# Fitting a helical minibinder to a Thermus AraC family regulator

The target is an AraC family transcriptional regulator from Thermus, possibly just one domain of it, and the binder is a 78-residue miniprotein.

Target sequence: MVPQDPPTPVSHSLGQPKGPAIEESPETFFARFRAYTVEAHLFPEPWGSPVLEAMVQGQILYAFDRGAPPAPTGVVPMLLHGVVRQAKPLEGEAFLKREGASYRLGGRAIPLGEGFYLLQAPVPVVVYAEVPLPEEAEVLLWPPLMLFRE

Starting binder sequence: EEEEEEEAILEMLEKIIKLMARQAKKNPALRAYLAFAEKLRDFLRKKSKKGKGKFSKSDYKLVYDLYDILEYFREKSR

The predicted pose of the binder on its target:
């Protein structure tokens, strides 16, 4: 019989926002999840938009650049991140789809702790969710998708 | 008239930034959205000063989305 662990000092809900963002910078967040980066080609953004265009594994993505200016162009390691707005069990194959200013993603959701998951969509994305995700999840993210880099 | 709408959306964005900055002290997820809101404001101000004057429908929607994000996290932090 497994003894029952006491609850954490924080809520039982894994969906509460907490963790490293209070105590961390974008550089620390990137370092924390560095293992989940992908190689991306960043395109020039000469108009000063905070949203960059990137080519990642054959897909064009638009993401808010959390890195320090100036943004590099060309091939860089990139961490993709978003906050889950809606989630449901995935039906069918992994996918990534742009919906307006945001993204809908489907894939296997691997828990990383503290409400973070690696969502293994066609491009891997570290997501934060206030509620537990099913093992295979379809999520809609709050806009914008975010990118982190050196 | 469109300049008046753009001024109103910029005022709304400034209010969102102020409120979001207060909430970001309690809600770490809001720090990224605050950073985005600040950069969006700077970008839209630059657009406005160039005299082209027209924010896109996506620009307005992003500001309204930021308000929804702010309200969502405010409800959660009570």
């Amino acid at each position: 019989m497994v003894p029952q662990d006491p609850p954490t000092p924080v809520s039982h809900s894994l969906g509460q926002p907490k963790g490293p963002a209070i105590e961390e910078s974008p550089e620390t967040f990137f370092a924390r999840f560095r293992a989940y980066t992908v190689e991306a080609h960043l395109f020039p953004e000469p108009w000063g938009s905070p949203v960059l265009e990137a080519m990642v594994q054959g897909q064009i993505l638009y993401a808010f650049d959390r890195g320090a200016p100036p943004a590099p162009t060309g091939v860089v390691p990139m961490l993709l991140h978003g906050v889950v707005r809606q989630a449901k069990p995935l039906e069918g194959e992994a996918f990534l789809k742009r919906e307006g200013a945001s993204y809908r993603l489907g894939g296997r959701a691997i828990p990383l702790g503290e409400g973070f998951y690696l969502l293994q969509a066609p491009v891997p994305v570290v997501v934060y969710a206030e509620v537990p995700l099913p093992e295979e999840a379809e999520v809609l993210l709050w806009p914008p998708l975010m990118l982190f880099r050196e | 008239e469109e300049e008046e709408e753009e001024e109103a959306i910029l005022e709304m964005l400034e209010k969102i930034i102020k409120l979001m900055a207060r909430q970001a002290k309690k809600n770490p997820a809001l720090r990224a959205y605050l950073a985005f809101a600040e950069k969006l404001r700077d970008f839209l101000r630059k657009k406005s000063k160039k005299g082209k004057g027209k924010f896109s429908k996506s620009d307005y929607k992003l500001v309204y989305d930021l308000y929804d994000i702010l309200e969502y996290f405010r409800e959660k932090s009570r």

The starting binder meets the site mainly through its second and third helices. On helix 2, Tyr33 rests against the target's Val83, Trp142, Pro144 and Met146, while Phe36 covers the target's Pro50, Val51, Phe64 and Pro144. Helix 3 runs past the target's Trp142 and Pro143, and the binder's Tyr72 and Lys76 reach the target's Glu130.

All structures and binding effects here come from computation, and none has been measured. Each step alters the best design so far, called the incumbent, and is compared with it.

## Step 1: Asn27Lys, Arg31Gln and Ala32Arg

In terms of predicted binding, Asn27Lys, Arg31Gln and Ala32Arg together make the binder inferior to the incumbent. Loop position 27 has no lasting contact before or after, and position 31 only grazes the target. Ala32 sits against the target's Arg66 and Met146. Arginine there gains a salt bridge to the target's Glu23 and a hydrogen bond to its His81, but brings a positive charge close to Arg66. Repulsion may outweigh the gains, though the three changes cannot be judged separately.

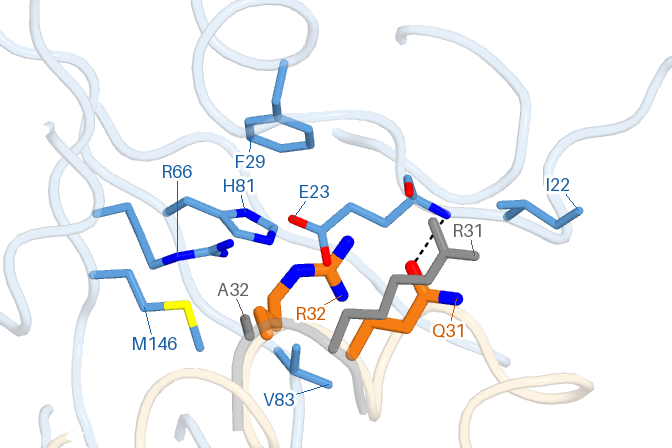
Ala32Arg and Arg31Gln near the target's Glu23, Arg66, His81 and Met146, with old side chains in gray, new ones in orange and target residues in blue. Dashes in these pictures mark polar contacts in a single prediction; only those that persist from model to model count as bonds in the text.

## Step 2: Ala32Gln

The computed verdict on Ala32Gln is inconsequential, so the incumbent stays. Glutamine keeps alanine's contact with the target's Met146 but gives up the one with Arg66. A longer, neutral side chain apparently fits, though it forms no hydrogen bond to the target in this model.

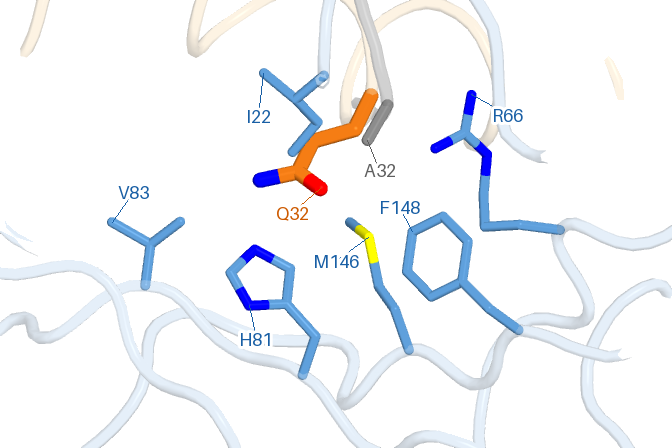
Ala32Gln beside the target's Arg66, His81 and Met146.

## Step 3: Leu66Tyr

For this binder, Leu66Tyr is predicted to hinder binding. Leu66, on helix 3, has no regular contact with the target, whereas tyrosine hydrogen-bonds to the backbone of the target's Pro143. The binder's Tyr33 also picks up Pro143, but its Lys76 loses the salt bridge to Glu130. Accommodating the ring may unsettle the surrounding interface.

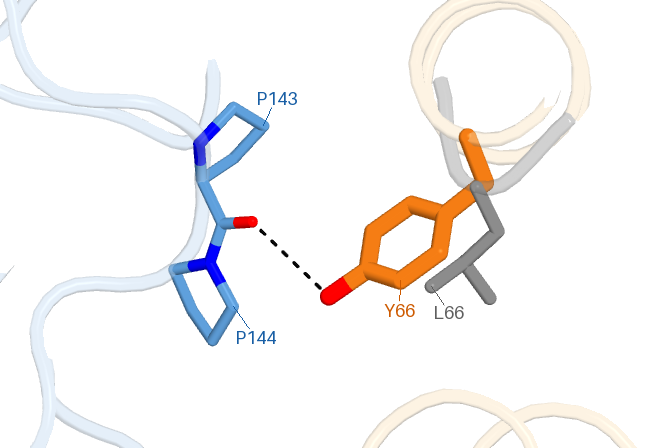
Leu66Tyr beside the target's Pro143 and Pro144.

## Step 4: Asp65Leu

Asp65Leu is expected to leave the binder far inferior to the incumbent. Asp65, on helix 3, lies against the target's Pro143, and leucine might seem a natural partner for a proline ring. Yet the variant cannot be placed on the target with confidence. The position may need a short or polar side chain, but there are no reliable new contacts to explain the result.

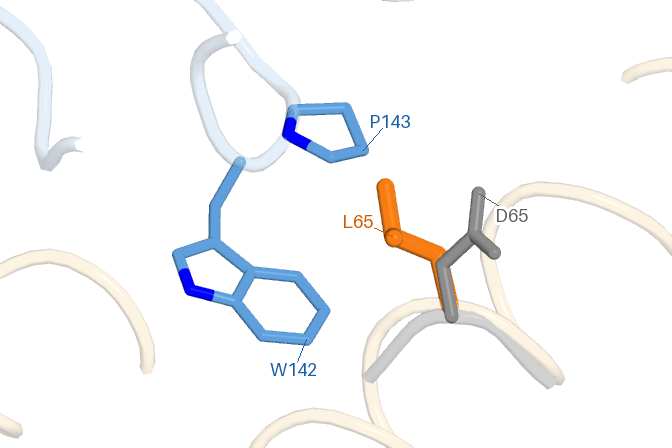
Asp65Leu near the target's Trp142 and Pro143, with the variant laid onto the earlier design's pose.

## Step 5: Tyr72Arg

The Tyr72Arg variant comes out as detrimental to predicted binding. Tyr72, on helix 3, hydrogen-bonds to the target's Glu130 and presses against both that residue and Trp142. Arginine forms a salt bridge with Glu130 but lets go of the tryptophan. A charge pair, which must compete with water, is probably a poor exchange for contact between aromatic rings.

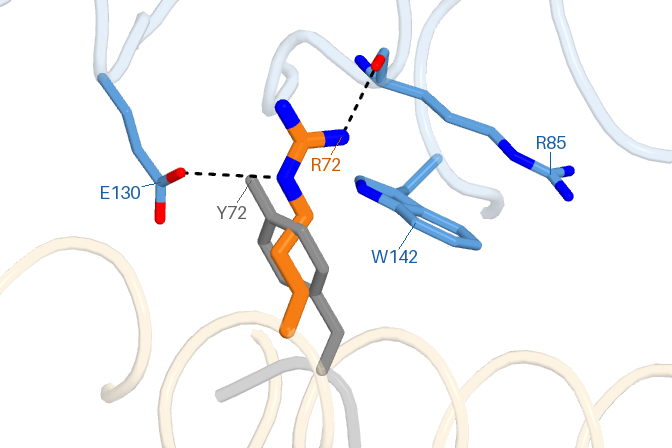
Tyr72Arg with the target's Arg85, Glu130 and Trp142.

## Step 6: Asn27Leu

Asn27Leu is modelled as binding-neutral and is not kept. Neither side chain engages the target consistently from this loop, which likely explains the indifference. Elsewhere, the binder's Ile69 gains a contact with the target's Pro143, to no evident benefit.

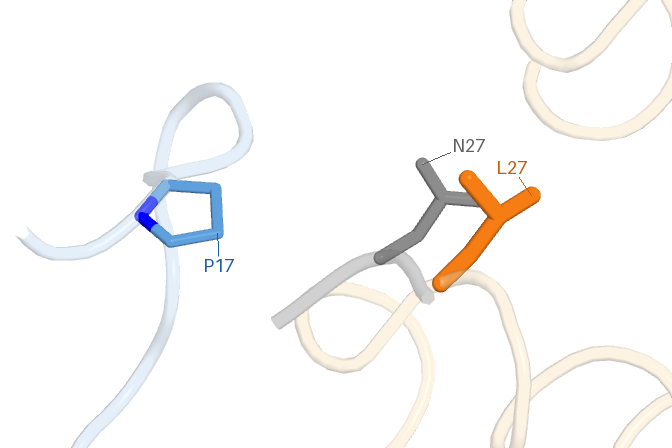
Asn27Leu near the target's Pro17.

## Step 7: Ala35Phe

In terms of predicted binding, Ala35Phe puts the binder far below the incumbent. Both residues meet the target's Phe64 from helix 2, so the ring finds no new partner, and the binder's Tyr33 loses the target's Val83. The helix presumably lies so close to the surface here that extra bulk levers it out of position.

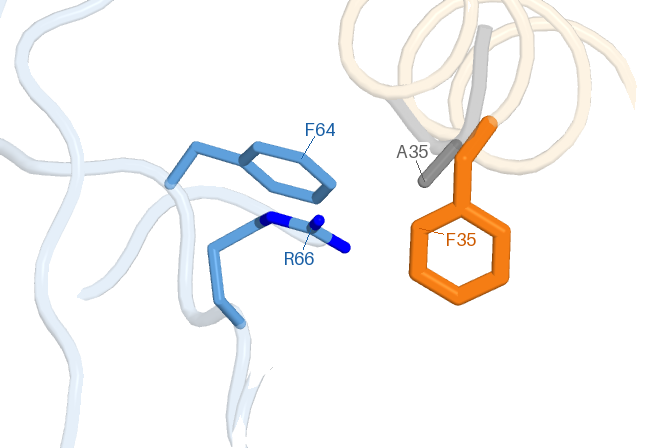
Ala35Phe beside the target's Phe64 and Arg66.

## Step 8: Phe36Trp

The computed verdict on Phe36Trp is detrimental. Tryptophan touches the same target residues as phenylalanine: Pro50, Val51, Phe64 and Pro144. Farther off, the binder's Lys76 loses its salt bridge to Glu130. Phenylalanine may already fill this nonpolar patch, leaving little use for a larger ring system.

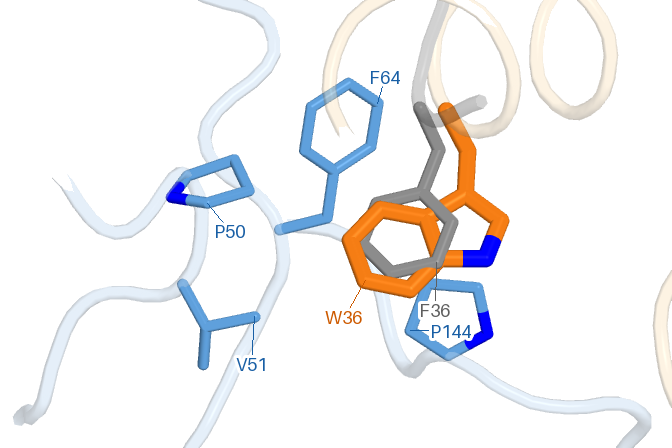
Phe36Trp among the target's Pro50, Val51, Phe64 and Pro144.

## Step 9: Tyr33Leu

For this binder, Tyr33Leu is predicted to hinder binding severely. Tyr33 spans the target's Val83, Trp142, Pro144 and Met146, and with leucine the model finds no dependable binding arrangement. Being hydrophobic seems insufficient here, as leucine lacks tyrosine's reach, flat face and hydroxyl group.

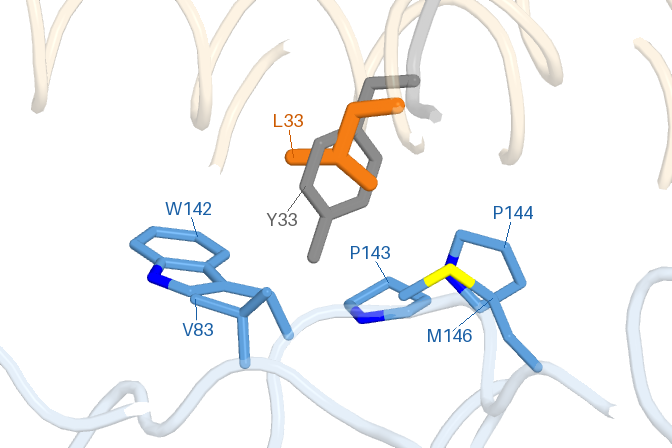
Tyr33Leu with the target's Val83, Trp142, Pro144 and Met146.

## Step 10: Tyr33Asn, Phe43Leu and Asp68Ile

Together, Tyr33Asn, Phe43Leu and Asp68Ile are expected to make the binder far inferior to the incumbent. Along with the Tyr33 ring, they remove Phe43's ring from the target's Gly48, Ser49 and Pro50, and replace Asp68 beside the target's Trp142. The variant's placement is again uncertain. Given step 9, losing Tyr33 could be enough to explain this, so little can be concluded about the other two changes.

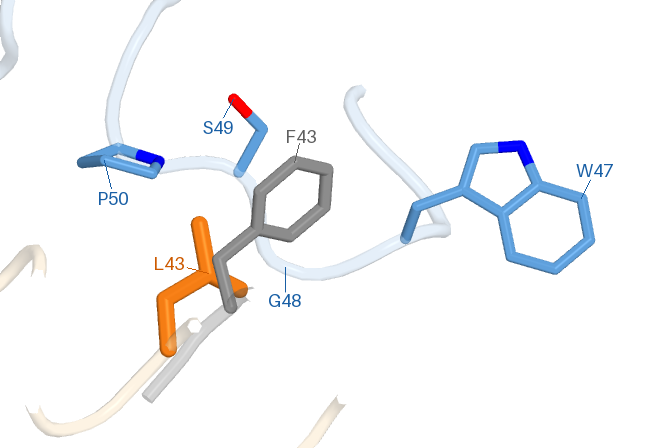
Phe43Leu beside the target's Trp47, Gly48, Ser49 and Pro50.

## Step 11: Leu40Phe, Lys46Arg and Asp59Gln

The variant with Leu40Phe, Lys46Arg and Asp59Gln comes out as beneficial to predicted binding and becomes the incumbent. Position 40 only brushes the target's Pro50 in either form, and position 59 stays out of contact. Lys46 on helix 2 had no steady partner, but arginine hydrogen-bonds to the backbone of the target's Gly48, and the binder's Phe43 now also reaches Trp47. Arginine's several hydrogen-bond donors suit a loop backbone, so this is a plausible source of the gain, although no variant tests it alone.

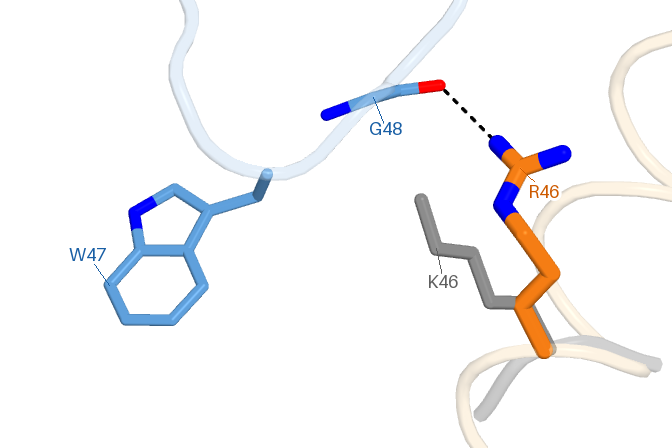
Lys46Arg beside the target's Trp47 and Gly48.

## Step 12: Tyr72Leu

Tyr72Leu is modelled as hindering binding. Leucine still touches the target's Trp142 but loses both the hydrogen bond and the packing with Glu130, and the binder's Pro28 comes away from the target's Ile22. With step 5, this suggests that tyrosine offers a mix of broad surface and polar tip that neither replacement matches.

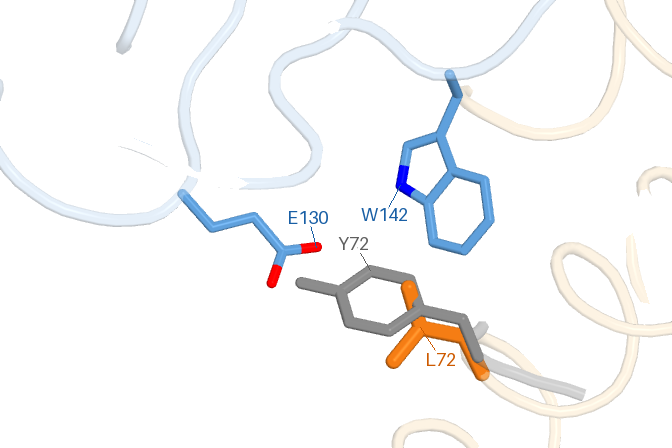
Tyr72Leu with the target's Glu130 and Trp142.

## Step 13: Pro28Tyr

In terms of predicted binding, Pro28Tyr makes the binder superior to the incumbent, and it is carried forward. Proline, at the start of helix 2, rests only on the target's Ile22. Tyrosine reaches the target's Pro20, Phe29, His81, Phe116 and Tyr128, and hydrogen-bonds to His81. A ring with a polar tip appears well suited to this largely aromatic pocket.

Other contacts shift too. The binder's Tyr33 gains a hydrogen bond to the backbone of the target's Trp142, and its Phe73 settles against Glu130 and Trp142. Meanwhile Phe43 leaves Trp47 and Tyr72 loses its hydrogen bond to Glu130, so neither interaction seems essential.

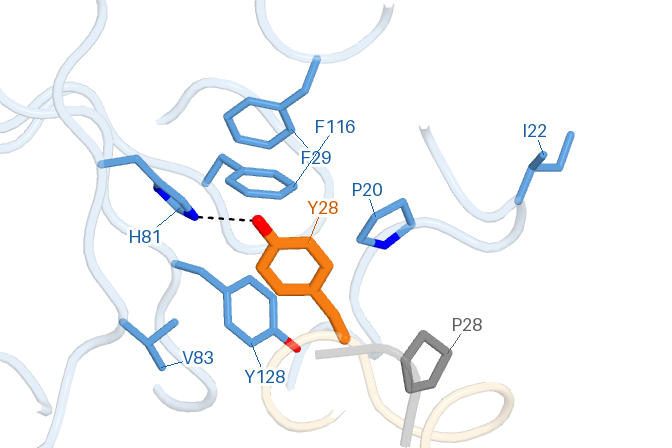
Pro28Tyr among the target's Pro20, Ile22, Phe29, His81, Phe116 and Tyr128.

## Step 14: Ala32Gln

On the current incumbent, the computed verdict on Ala32Gln is beneficial, and the change is kept. Glutamine retains alanine's contact with the target's Met146 and now hydrogen-bonds to Arg66, as a neutral amide can without charge repulsion. The binder's Lys26 pairs backbone to backbone with the target's Lys18, and Tyr28 adds Gly19, while Tyr33 gives up Pro143 and Met146.

The same change made no difference in step 2. The changes adopted since, perhaps especially nearby Tyr28, may have positioned the helix so that the amide can find its partner.

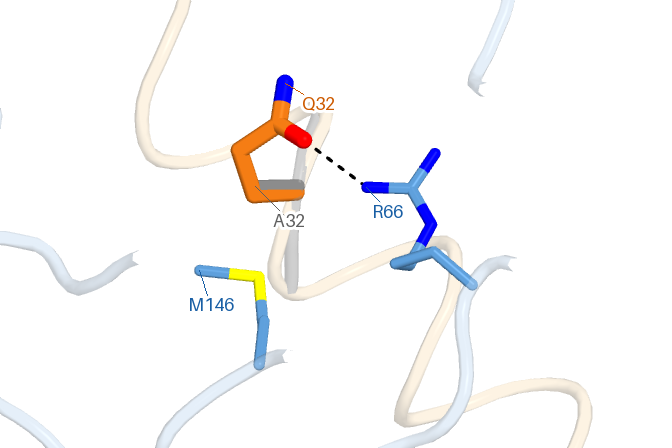
Ala32Gln with the target's Arg66 and Met146.

## Step 15: Lys39Ala

For this binder, Lys39Ala is predicted to be binding-neutral, and lysine stays. Both residues touch the target's Pro50 and Phe64 from helix 2. The useful contact probably comes from the base of the side chain, with the charged tip adding little.

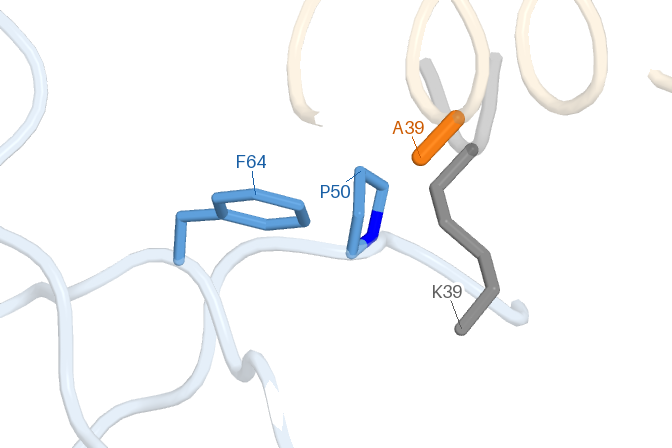
Lys39Ala beside the target's Pro50 and Phe64.

## Step 16: Ser58Glu, Tyr72Leu and Lys76Glu

Ser58Glu, Tyr72Leu and Lys76Glu are expected to leave the binder far inferior to the incumbent. Position 58 remains clear of the target. Leu72 touches the target's Trp142 as tyrosine did, but the binder's Phe73 loses it. Lys76 no longer has a steady partner in the incumbent, and glutamate there puts a negative charge near the target's Glu130. That repulsion may compound the cost of Tyr72Leu seen in step 12, though the shares cannot be separated.

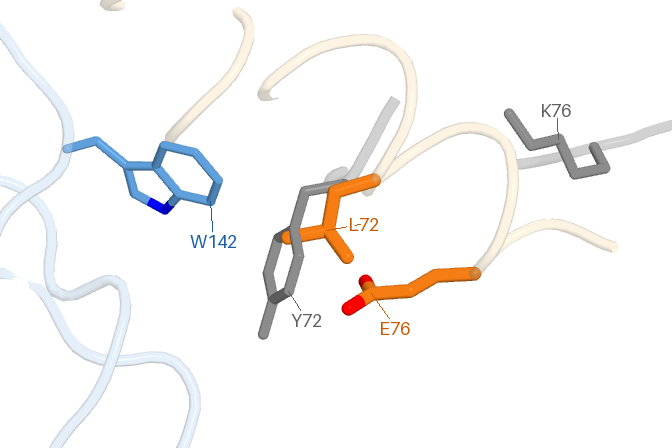
Tyr72Leu and Lys76Glu with the target's Trp142, the old binder laid onto the new pose.

## Step 17: Leu66Tyr

On the current incumbent, Leu66Tyr comes out as strongly detrimental to predicted binding. As in step 3, tyrosine replaces a leucine with no regular target contact and hydrogen-bonds to the backbone of the target's Pro143. This time the binder's Tyr33 loses Pro144 and its hydrogen bond to Trp142, and Tyr28 loses Gly19. In both settings, the new bond seems to come at the expense of existing contacts.

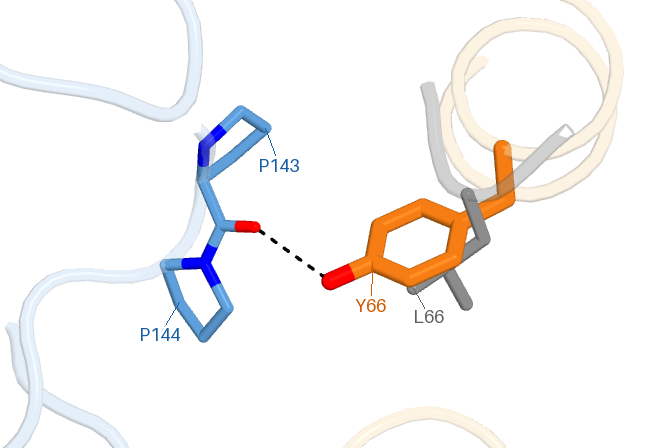
Leu66Tyr next to the target's Pro143 and Pro144.

## Step 18: Ala29Leu

Ala29Leu is modelled as hindering binding severely. Ala29, on helix 2, just skims the target's Val83, while leucine reaches Tyr128. The binder's Tyr33, Phe43 and Ile69 also gain contacts. However, Tyr28 loses its hydrogen bond to the target's His81, and both Lys26 and Tyr28 lose their backbone pairing with the target's Lys18. The larger side chain likely nudges its neighbour Tyr28 out of its preferred position.

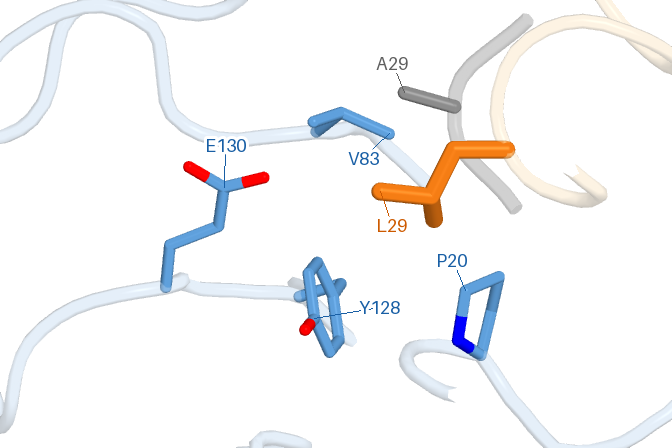
Ala29Leu near the target's Pro20, Val83, Tyr128 and Glu130.

## The final design

The best design is the one from step 14, carrying Pro28Tyr, Ala32Gln, Leu40Phe, Lys46Arg and Asp59Gln. It is predicted to bind far better than the starting design, and its interface is modelled with confidence.

Final binder sequence: EEEEEEEAILEMLEKIIKLMARQAKKNYALRQYLAFAEKFRDFLRRKSKKGKGKFSKSQYKLVYDLYDILEYFREKSR

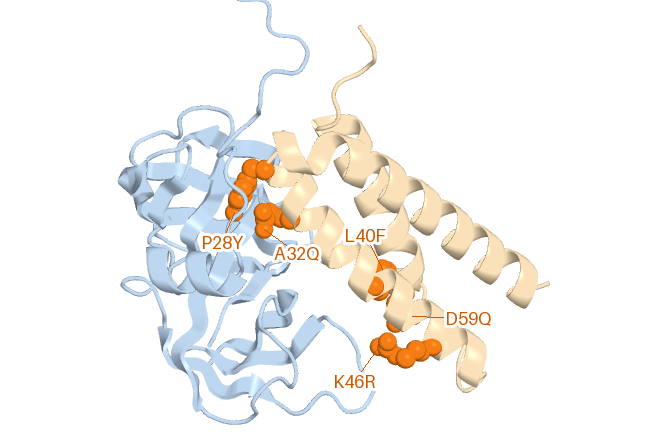
The final complex, with the target in pale blue, the binder in pale orange and the side chains that differ from the start as orange spheres.

## What this target wants from a binder

The predictions favor a row of aromatic side chains along the binder's helix 2. Tyr28 occupies the pocket around the target's His81, Phe116 and Tyr128, Tyr33 spans Val83, Trp142 and Pro144, and Phe36 covers the patch around Pro50 and Phe64. Phe43 continues the row, though it was never changed alone. From helix 3, Ile69, Tyr72 and Phe73 gather on the target's Trp142, with tyrosine preferred over leucine or arginine at 72.

Around these, the models favor glutamine at binder position 32 facing the target's Arg66, at least in the later design, and aspartate over leucine at 65. Arginine at 46, reaching the target's Gly48 backbone, belongs to a favorable group of changes. Positions 27 and 39 tolerate the single replacements tried.

The predictions argue against replacing Tyr33, or adding bulk at Ala29, Ala35, Phe36 or Leu66, even when it brings a new contact. More tentatively, since these changes came in groups, they argue against a positive charge beside the target's Arg66 or a negative one beside its Glu130.